# Designing a minibinder for a bacterial transglycosylase SLT domain-containing protein

A methionine near the end of the target chain stands out in this site, because side chains from two helices of our starting binder gather around it. The target is a bacterial transglycosylase SLT domain-containing protein, and the binder has 69 residues in three helices. Every structure and binding effect here is inferred by computation, and none has been measured.

Target sequence: MGLCQFMPGTWDQIAGELDFPANASAFAPELSIEAAAYYMGRLRAQWSAPRPETDRHSLALASYNGGLGNILAAQAKCQGANGYEQIITCLPQVTGAHSRETINYVDHVWRYFKIMLLGD

Starting binder: MFERLVRRKVEEARRSPEPPEEFLEELAMLIFLYAFAVDAGLLSPEEEREFLEALRELARAIREKMRRQ

Predicted complex (target, then binder):
């Protein structure tokens, strides 16, 4: 099995919200993927201000990987910028070198999207 | 399980009068779930291939809708 993809408190909260059995494992494939879909939906909803859907999805992906609070802090440091590309330029001021992991994660996910949509 | 879910979406994309943009958002979510499942080690190699193959079919269906507009 791979590493747990949720912060410790996050799984417990989501599992409770979805009424999972008390013995549910974060490594159970079906439950973990259901929890991930639910959590991503909540993250997208947090970025509720009008913006292009690609920016909303990118901000949600960045929040998933780097922490919602950190991405919100980056937005504040970029004077409330609304776009993902602007906001992420300030993420190094919040998370330092770890910002590269978050940026690379978002790029990684969009690479799948571009390959599938444009490729053979 | 996931491959079957995605293939249902392929049929919906091909039959639906909805514009392709609606299905692009769904594709983006499904690709996130694929990446999540791969990163978490939740899928066998066969399951990864099946899920990926289904996602490619969905992308094809969306491209076909885009060409018809």

That methionine, Met116, lies beside the target's Tyr112, Phe113 and Leu117. A second patch includes target Ile33, Ala36, Ala37 and Met40. Binder helix 2 spans both patches, while helix 3 covers the methionine. We compare each variant with the running best, initially this design.

Variant 1. With A40V, L42G and L55Y, predicted affinity falls sharply. Binder Leu42 originally rests against target Phe27, Pro29 and Ile33, Leu55 meets target Met116, and Ala40 grazes the target's first few residues. The variant has no reliable pose, so we can only infer that stripping the loop's side chain or crowding the other positions is costly.

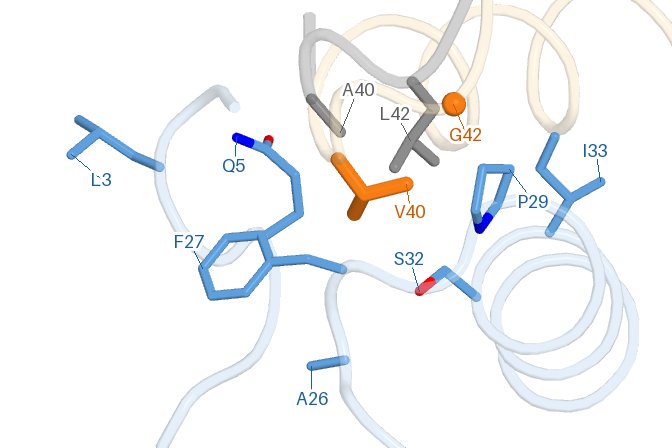
L42G and A40V are laid onto the earlier pose near target Phe27, Pro29 and Ile33, with old side chains gray, new ones orange and target residues blue. In every panel, a dashed line is a polar contact in that particular model; the text goes by what most predictions agree on, which may be fewer bonds.

Variant 2. E25Y, L27W and D39N are expected to hurt badly. Beforehand, binder Glu25 sits near the like-charged target Glu53, Leu27 contacts target Phe113, and Asp39 hardly reaches the target. Two large rings may cost more than relieving the repulsion gains, but there is no dependable pose to check.

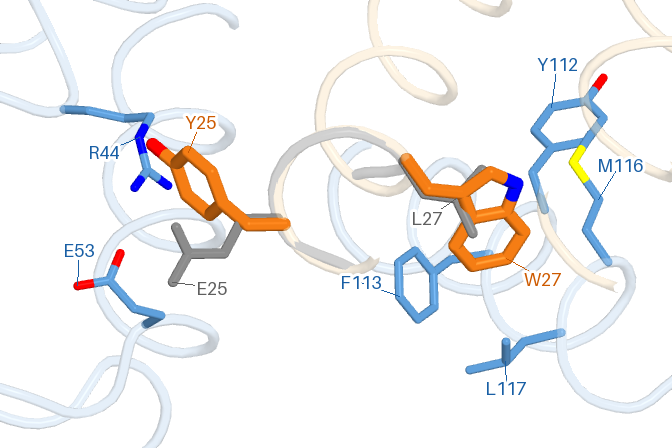
L27W and E25Y are laid onto the earlier pose near target Arg44, Glu53 and Phe113.

Variant 3. A28L with L33F scores below the running best. The binder settles differently: its position 28 leaves target His57 and Phe113, losing a backbone hydrogen bond, for Cys4, Gln5 and Tyr64. Its position 33 moves from the target's Ile33 patch to Phe113. The larger hydrophobic side chains may favor another arrangement.

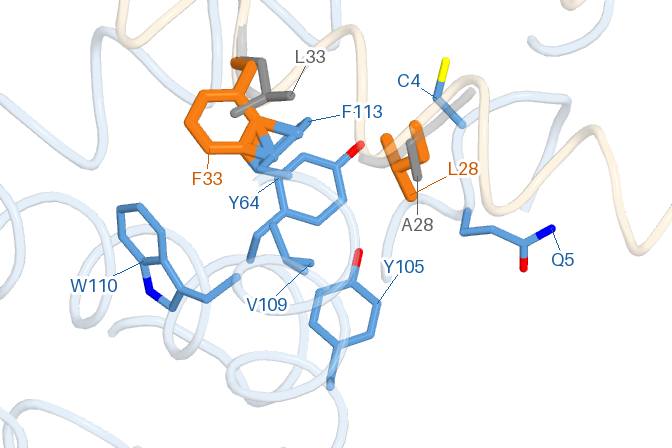
L33F and A28L appear near target Gln5, Tyr64 and Phe113, with the old binder laid onto the new pose.

Variant 4. Predicted affinity rises with A35I and R56L, and both are carried forward. Binder Ala35 has no lasting contact, whereas isoleucine reaches target His108, Val109 and Tyr112. Binder Leu56 settles against target Met116, which the arginine only brushes. Added nonpolar contact from either mutation plausibly outweighs the losses, which include binder Arg63's hydrogen bond to the target's Leu117 backbone.

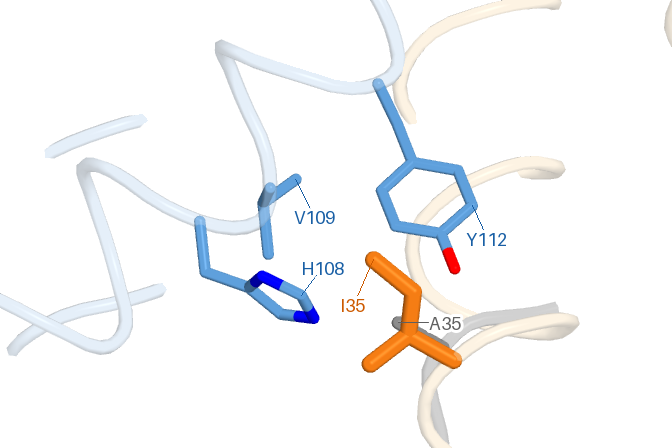
A35I is shown with target His108, Val109 and Tyr112.

Variant 5. L5I, I35A and L56R score far below the running best. Binder position 5 stays off the target either way. The two reversions surrender their contacts with target His108, Val109, Tyr112 and Met116, which probably explains the drop.

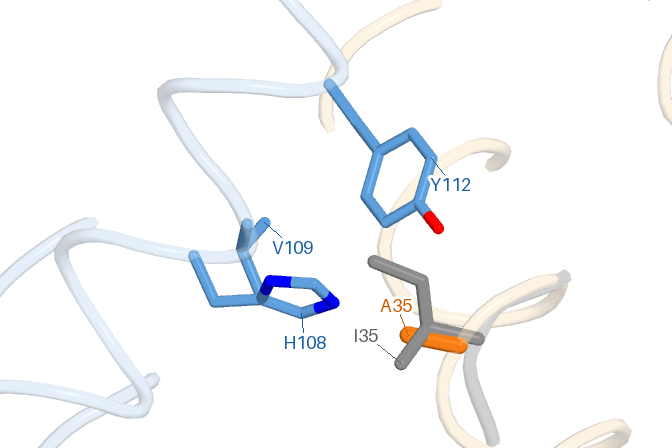
I35A is shown with target His108, Val109 and Tyr112.

Variant 6. L5I, L33K and L58F are expected to help, and all join the running best. Binder Lys33 keeps the leucine's contacts with target Ile33 and Ala37, though not Ala36, presumably using its carbon chain while its charge stays in water. Elsewhere, binder Glu25 gains a salt bridge to target Arg44. Binder positions 5 and 58 make no stable target contact but could affect the fold, so we cannot assign the credit.

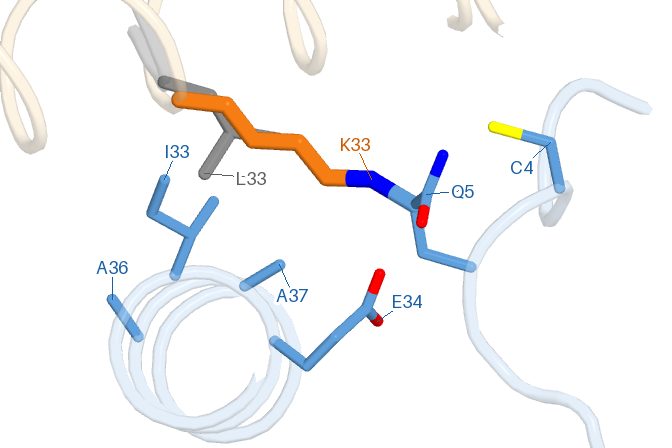
L33K is shown with target Ile33, Glu34, Ala36 and Ala37.

Variant 7. E25N and A28R leave predicted affinity about level, and neither is kept. Binder Asn25 gives up both the salt bridge to target Arg44 and the repulsion from Glu53. Binder Arg28 retains target His57 and Phe113 and adds Trp110. Gains and losses may cancel, and a long side chain apparently can fit here.

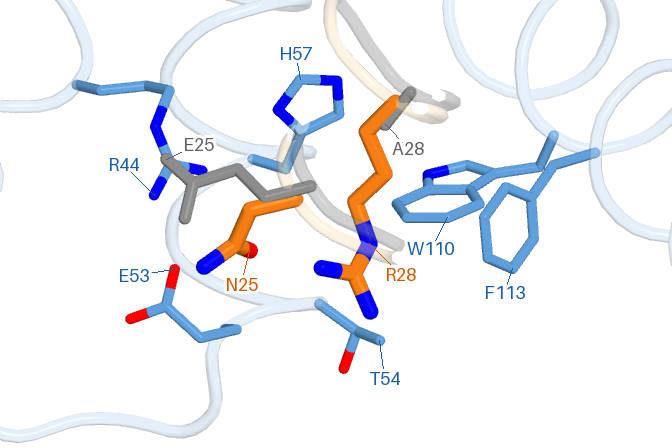
A28R and E25N are shown with target Arg44, Glu53, His57, Trp110 and Phe113.

Variant 8. I35F and L55F bring a large fall in predicted affinity. Both rings keep their predecessors' partners, but binder Ile31, Tyr34 and Phe36 lose target Met116, Tyr112 and Tyr64, respectively. The extra bulk may be propping the surfaces apart.

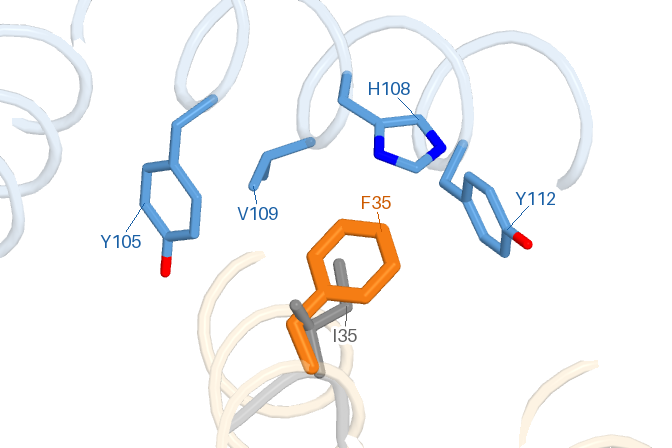
I35F is shown with target Tyr105, His108, Val109 and Tyr112.

Variant 9. The pair E26F and L56Q is expected to hurt. Binder position 26 has no regular target partner before or after, while Gln56 only skims target Met116. Looser packing there could be responsible, as could an indirect effect of the new phenylalanine.

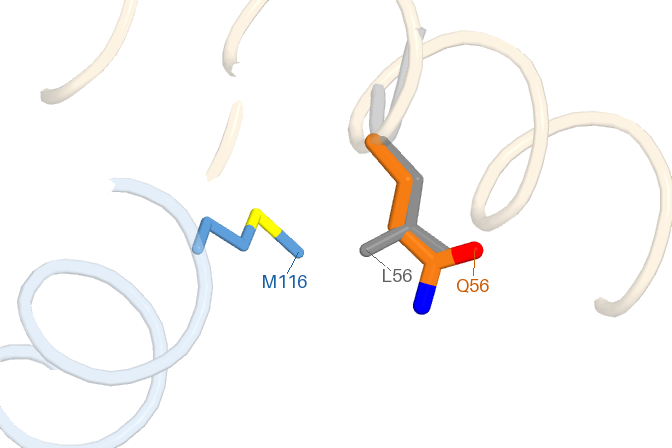
L56Q is shown beside target Met116.

Variant 10. F2P with L55I scores above the running best and replaces it. Binder Phe2 lies against target Glu30 and Ile33, whereas proline scarcely reaches the latter. Binder Ile55 meets target Met116 just as leucine does. These contacts do not explain the gain, although proline is often comfortable at the start of a helix.

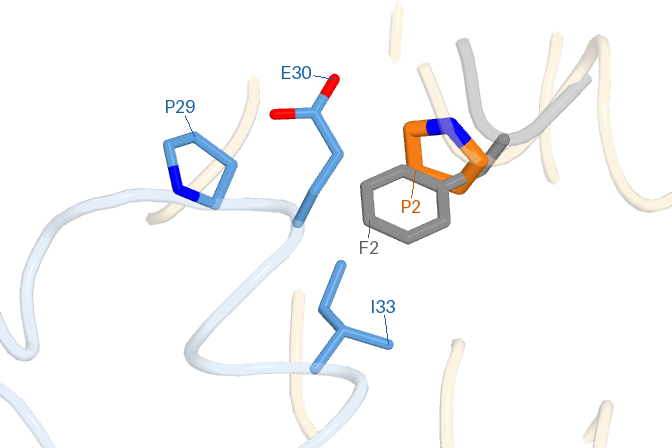
F2P is shown with target Pro29, Glu30 and Ile33.

Variant 11. Predicted affinity falls steeply with K33F and L42G. Binder Phe33 holds target Ala37 but loses Ile33, and binder Gly42 nearly lets go of target Pro29. New contacts elsewhere on helix 2 apparently cannot make up for a weaker hold on this patch.

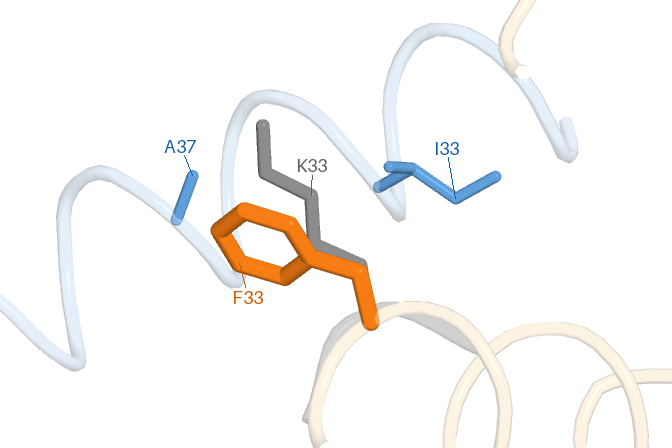
K33F is shown with target Ile33 and Ala37.

Variant 12. E25Y and F32I score far below the running best, with no trustworthy pose. Before the change, binder Phe32 lies among target Ala36, Ala37, Met40 and Tyr64, a space that isoleucine may fill poorly. Tyrosine also removes the charge that pairs with target Arg44, though variant 7 suggests that this bridge can be spared.

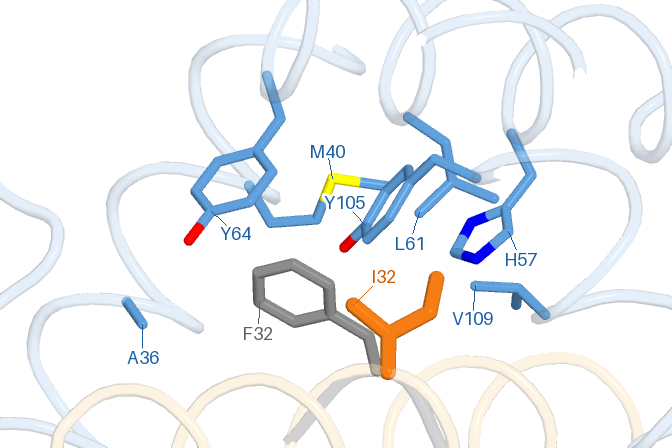
F32I is laid onto the earlier pose near target Ala36, Met40, Leu61 and Tyr64.

Variant 13. A28G and I62W are expected to hurt greatly. Without its methyl group, binder position 28 hardly meets target His57 and Phe113, and binder Trp62 loses the isoleucine's contact with target Leu117. Either loss could matter, and glycine may also loosen helix 2.

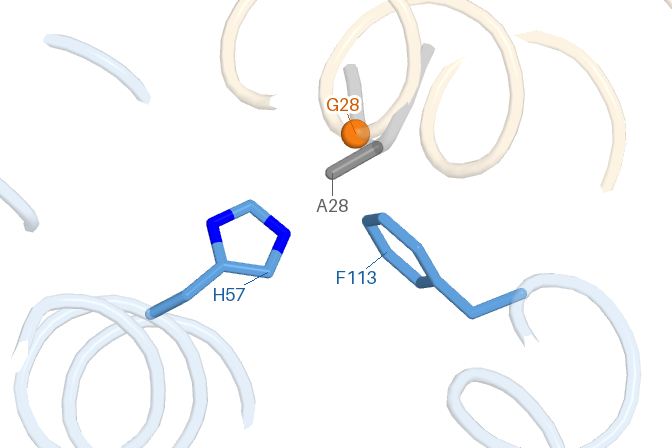
A28G is shown with target His57 and Phe113.

Variant 14. With I31V, K33I and D39N, predicted affinity falls a long way. The pose changes, and two binder positions trade patches: 31 moves to target Ile33 and Ala37, while 33 takes over target Tyr112, Phe113 and Met116. Binder Asn39 now meets target Arg44. Perhaps the lysine helps specify which way helix 2 faces.

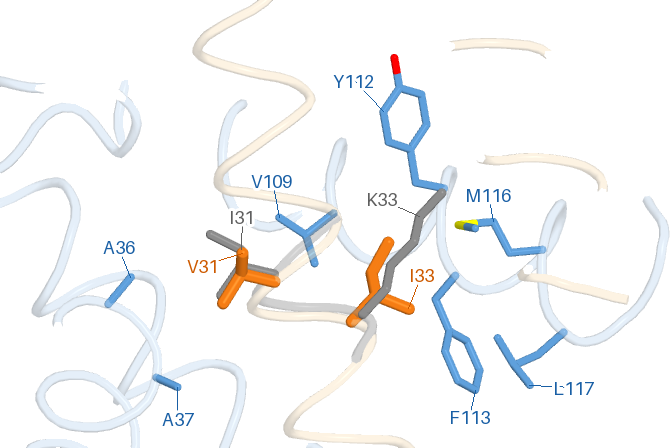
K33I and I31V appear near target Ala37, Tyr112, Phe113 and Met116, with the old binder laid onto the new pose.

Variant 15. I31F together with I35Q scores far below the running best. Binder Phe31 exchanges target Phe113 for Val109, while binder Gln35 loses that valine and only grazes target His108. Binder Tyr34 also parts from target Tyr112. This surface seems to suit medium aliphatic side chains better than a ring and an amide.

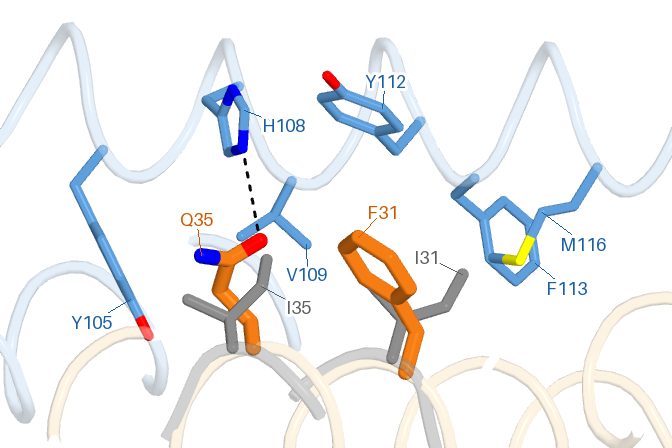
I31F and I35Q are shown with target His108, Val109, Tyr112 and Phe113.

Variant 16. A40E and L56Q make little difference to predicted affinity, so the running best stays. Binder position 40 remains at the fringe, near target Leu3. This time binder Gln56 keeps its hold on target Met116, which cautions us against blaming glutamine alone for variant 9.

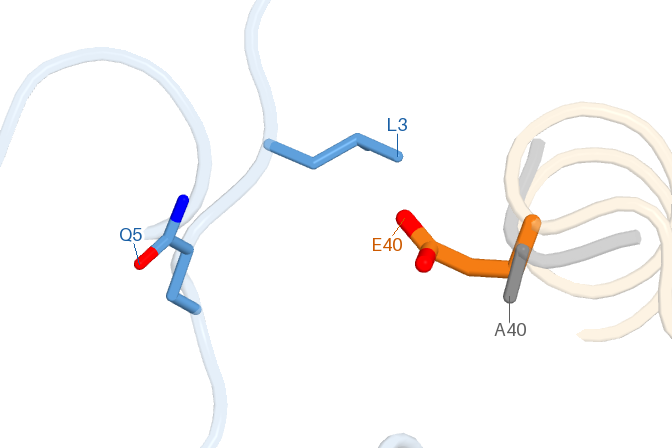
A40E is shown with target Leu3 and Gln5.

Variant 17. K33I, L43V and R63M are expected to hurt severely. In a changed pose, binder position 33 again crosses to target Tyr112, Phe113 and Met116, and position 43 brushes target Leu117 instead of Pro29. Binder Arg63's hydrogen bond to the target's Met116 backbone and salt bridge to Asp120 disappear, and its replacement lands on target Leu3 and Phe27. Losing both charges may remove cues that orient the binder.

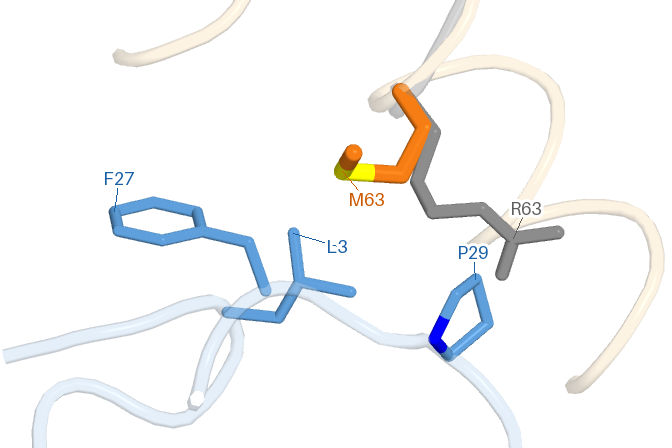
R63M appears near target Leu3, Phe27 and Pro29, with the old binder laid onto the new pose.

Variant 18. A40I and I55P send predicted affinity sharply down, and no convincing pose emerges. Binder Ala40 is peripheral, but Ile55 meets target Met116 from within helix 3. Proline probably disrupts that helix, though a branched side chain at position 40 may also contribute.

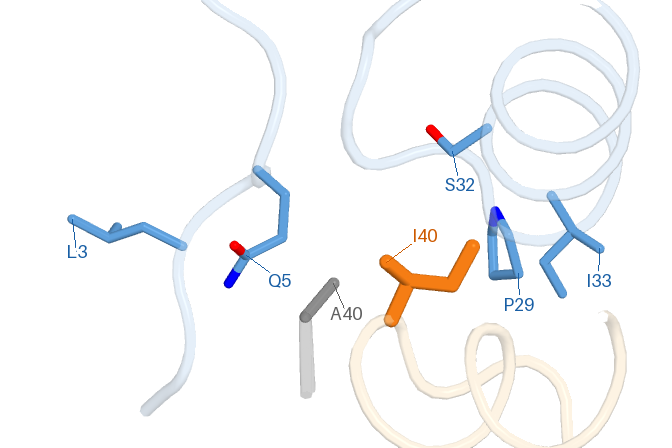
A40I is laid onto the earlier pose near target Leu3, Gln5, Pro29 and Ile33.

The best design overall is variant 10, carrying F2P, L5I, L33K, A35I, L55I, R56L and L58F. It scores far above the starting binder, and its interface is predicted with confidence.

Final binder: MPERIVRRKVEEARRSPEPPEEFLEELAMLIFKYIFAVDAGLLSPEEEREFLEAILEFARAIREKMRRQ

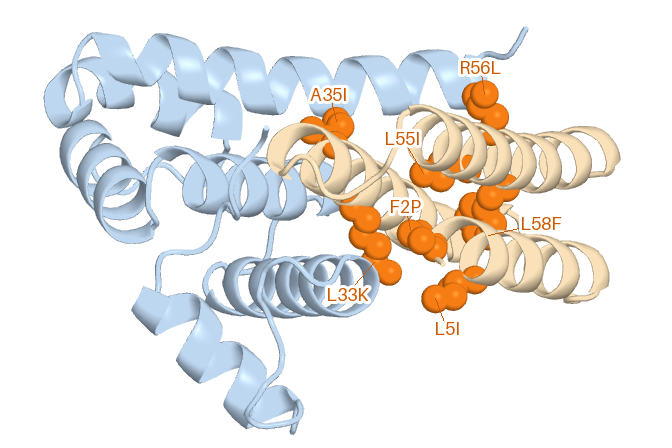
The whole final complex shows the target in pale blue, the binder in pale orange and the side chains that differ from the start as orange spheres.

So what does this target want? The predictions favor a largely hydrophobic helix spanning both patches, although mutations always come in groups here, so single-position preferences remain inferences. On that helix, they favor isoleucine at 31 against target Tyr112, Phe113 and Met116, and at 35 against target His108 and Val109. Binder Phe32 and Phe36 cover the other patch with aromatic rings. Beside them, lysine at 33 offers a nonpolar stem with a charged tip, while alanine suffices at 28.

Around target Met116, the predictions favor aliphatic side chains at binder positions 55 and 56, with some tolerance for glutamine at 56. They also favor keeping binder Ile62 against target Leu117, binder Arg63 within reach of target Asp120, and the binder's loop Leu42 on target Pro29.

On the binder, the predictions argue against aromatic rings at 31, 35 and 55, tyrosine at 25, glycine at 28 or 42, and proline within helix 3. They also disfavor isoleucine or phenylalanine at 33, where extra hydrophobic surface often accompanies a different pose and consistently accompanies lower predicted affinity.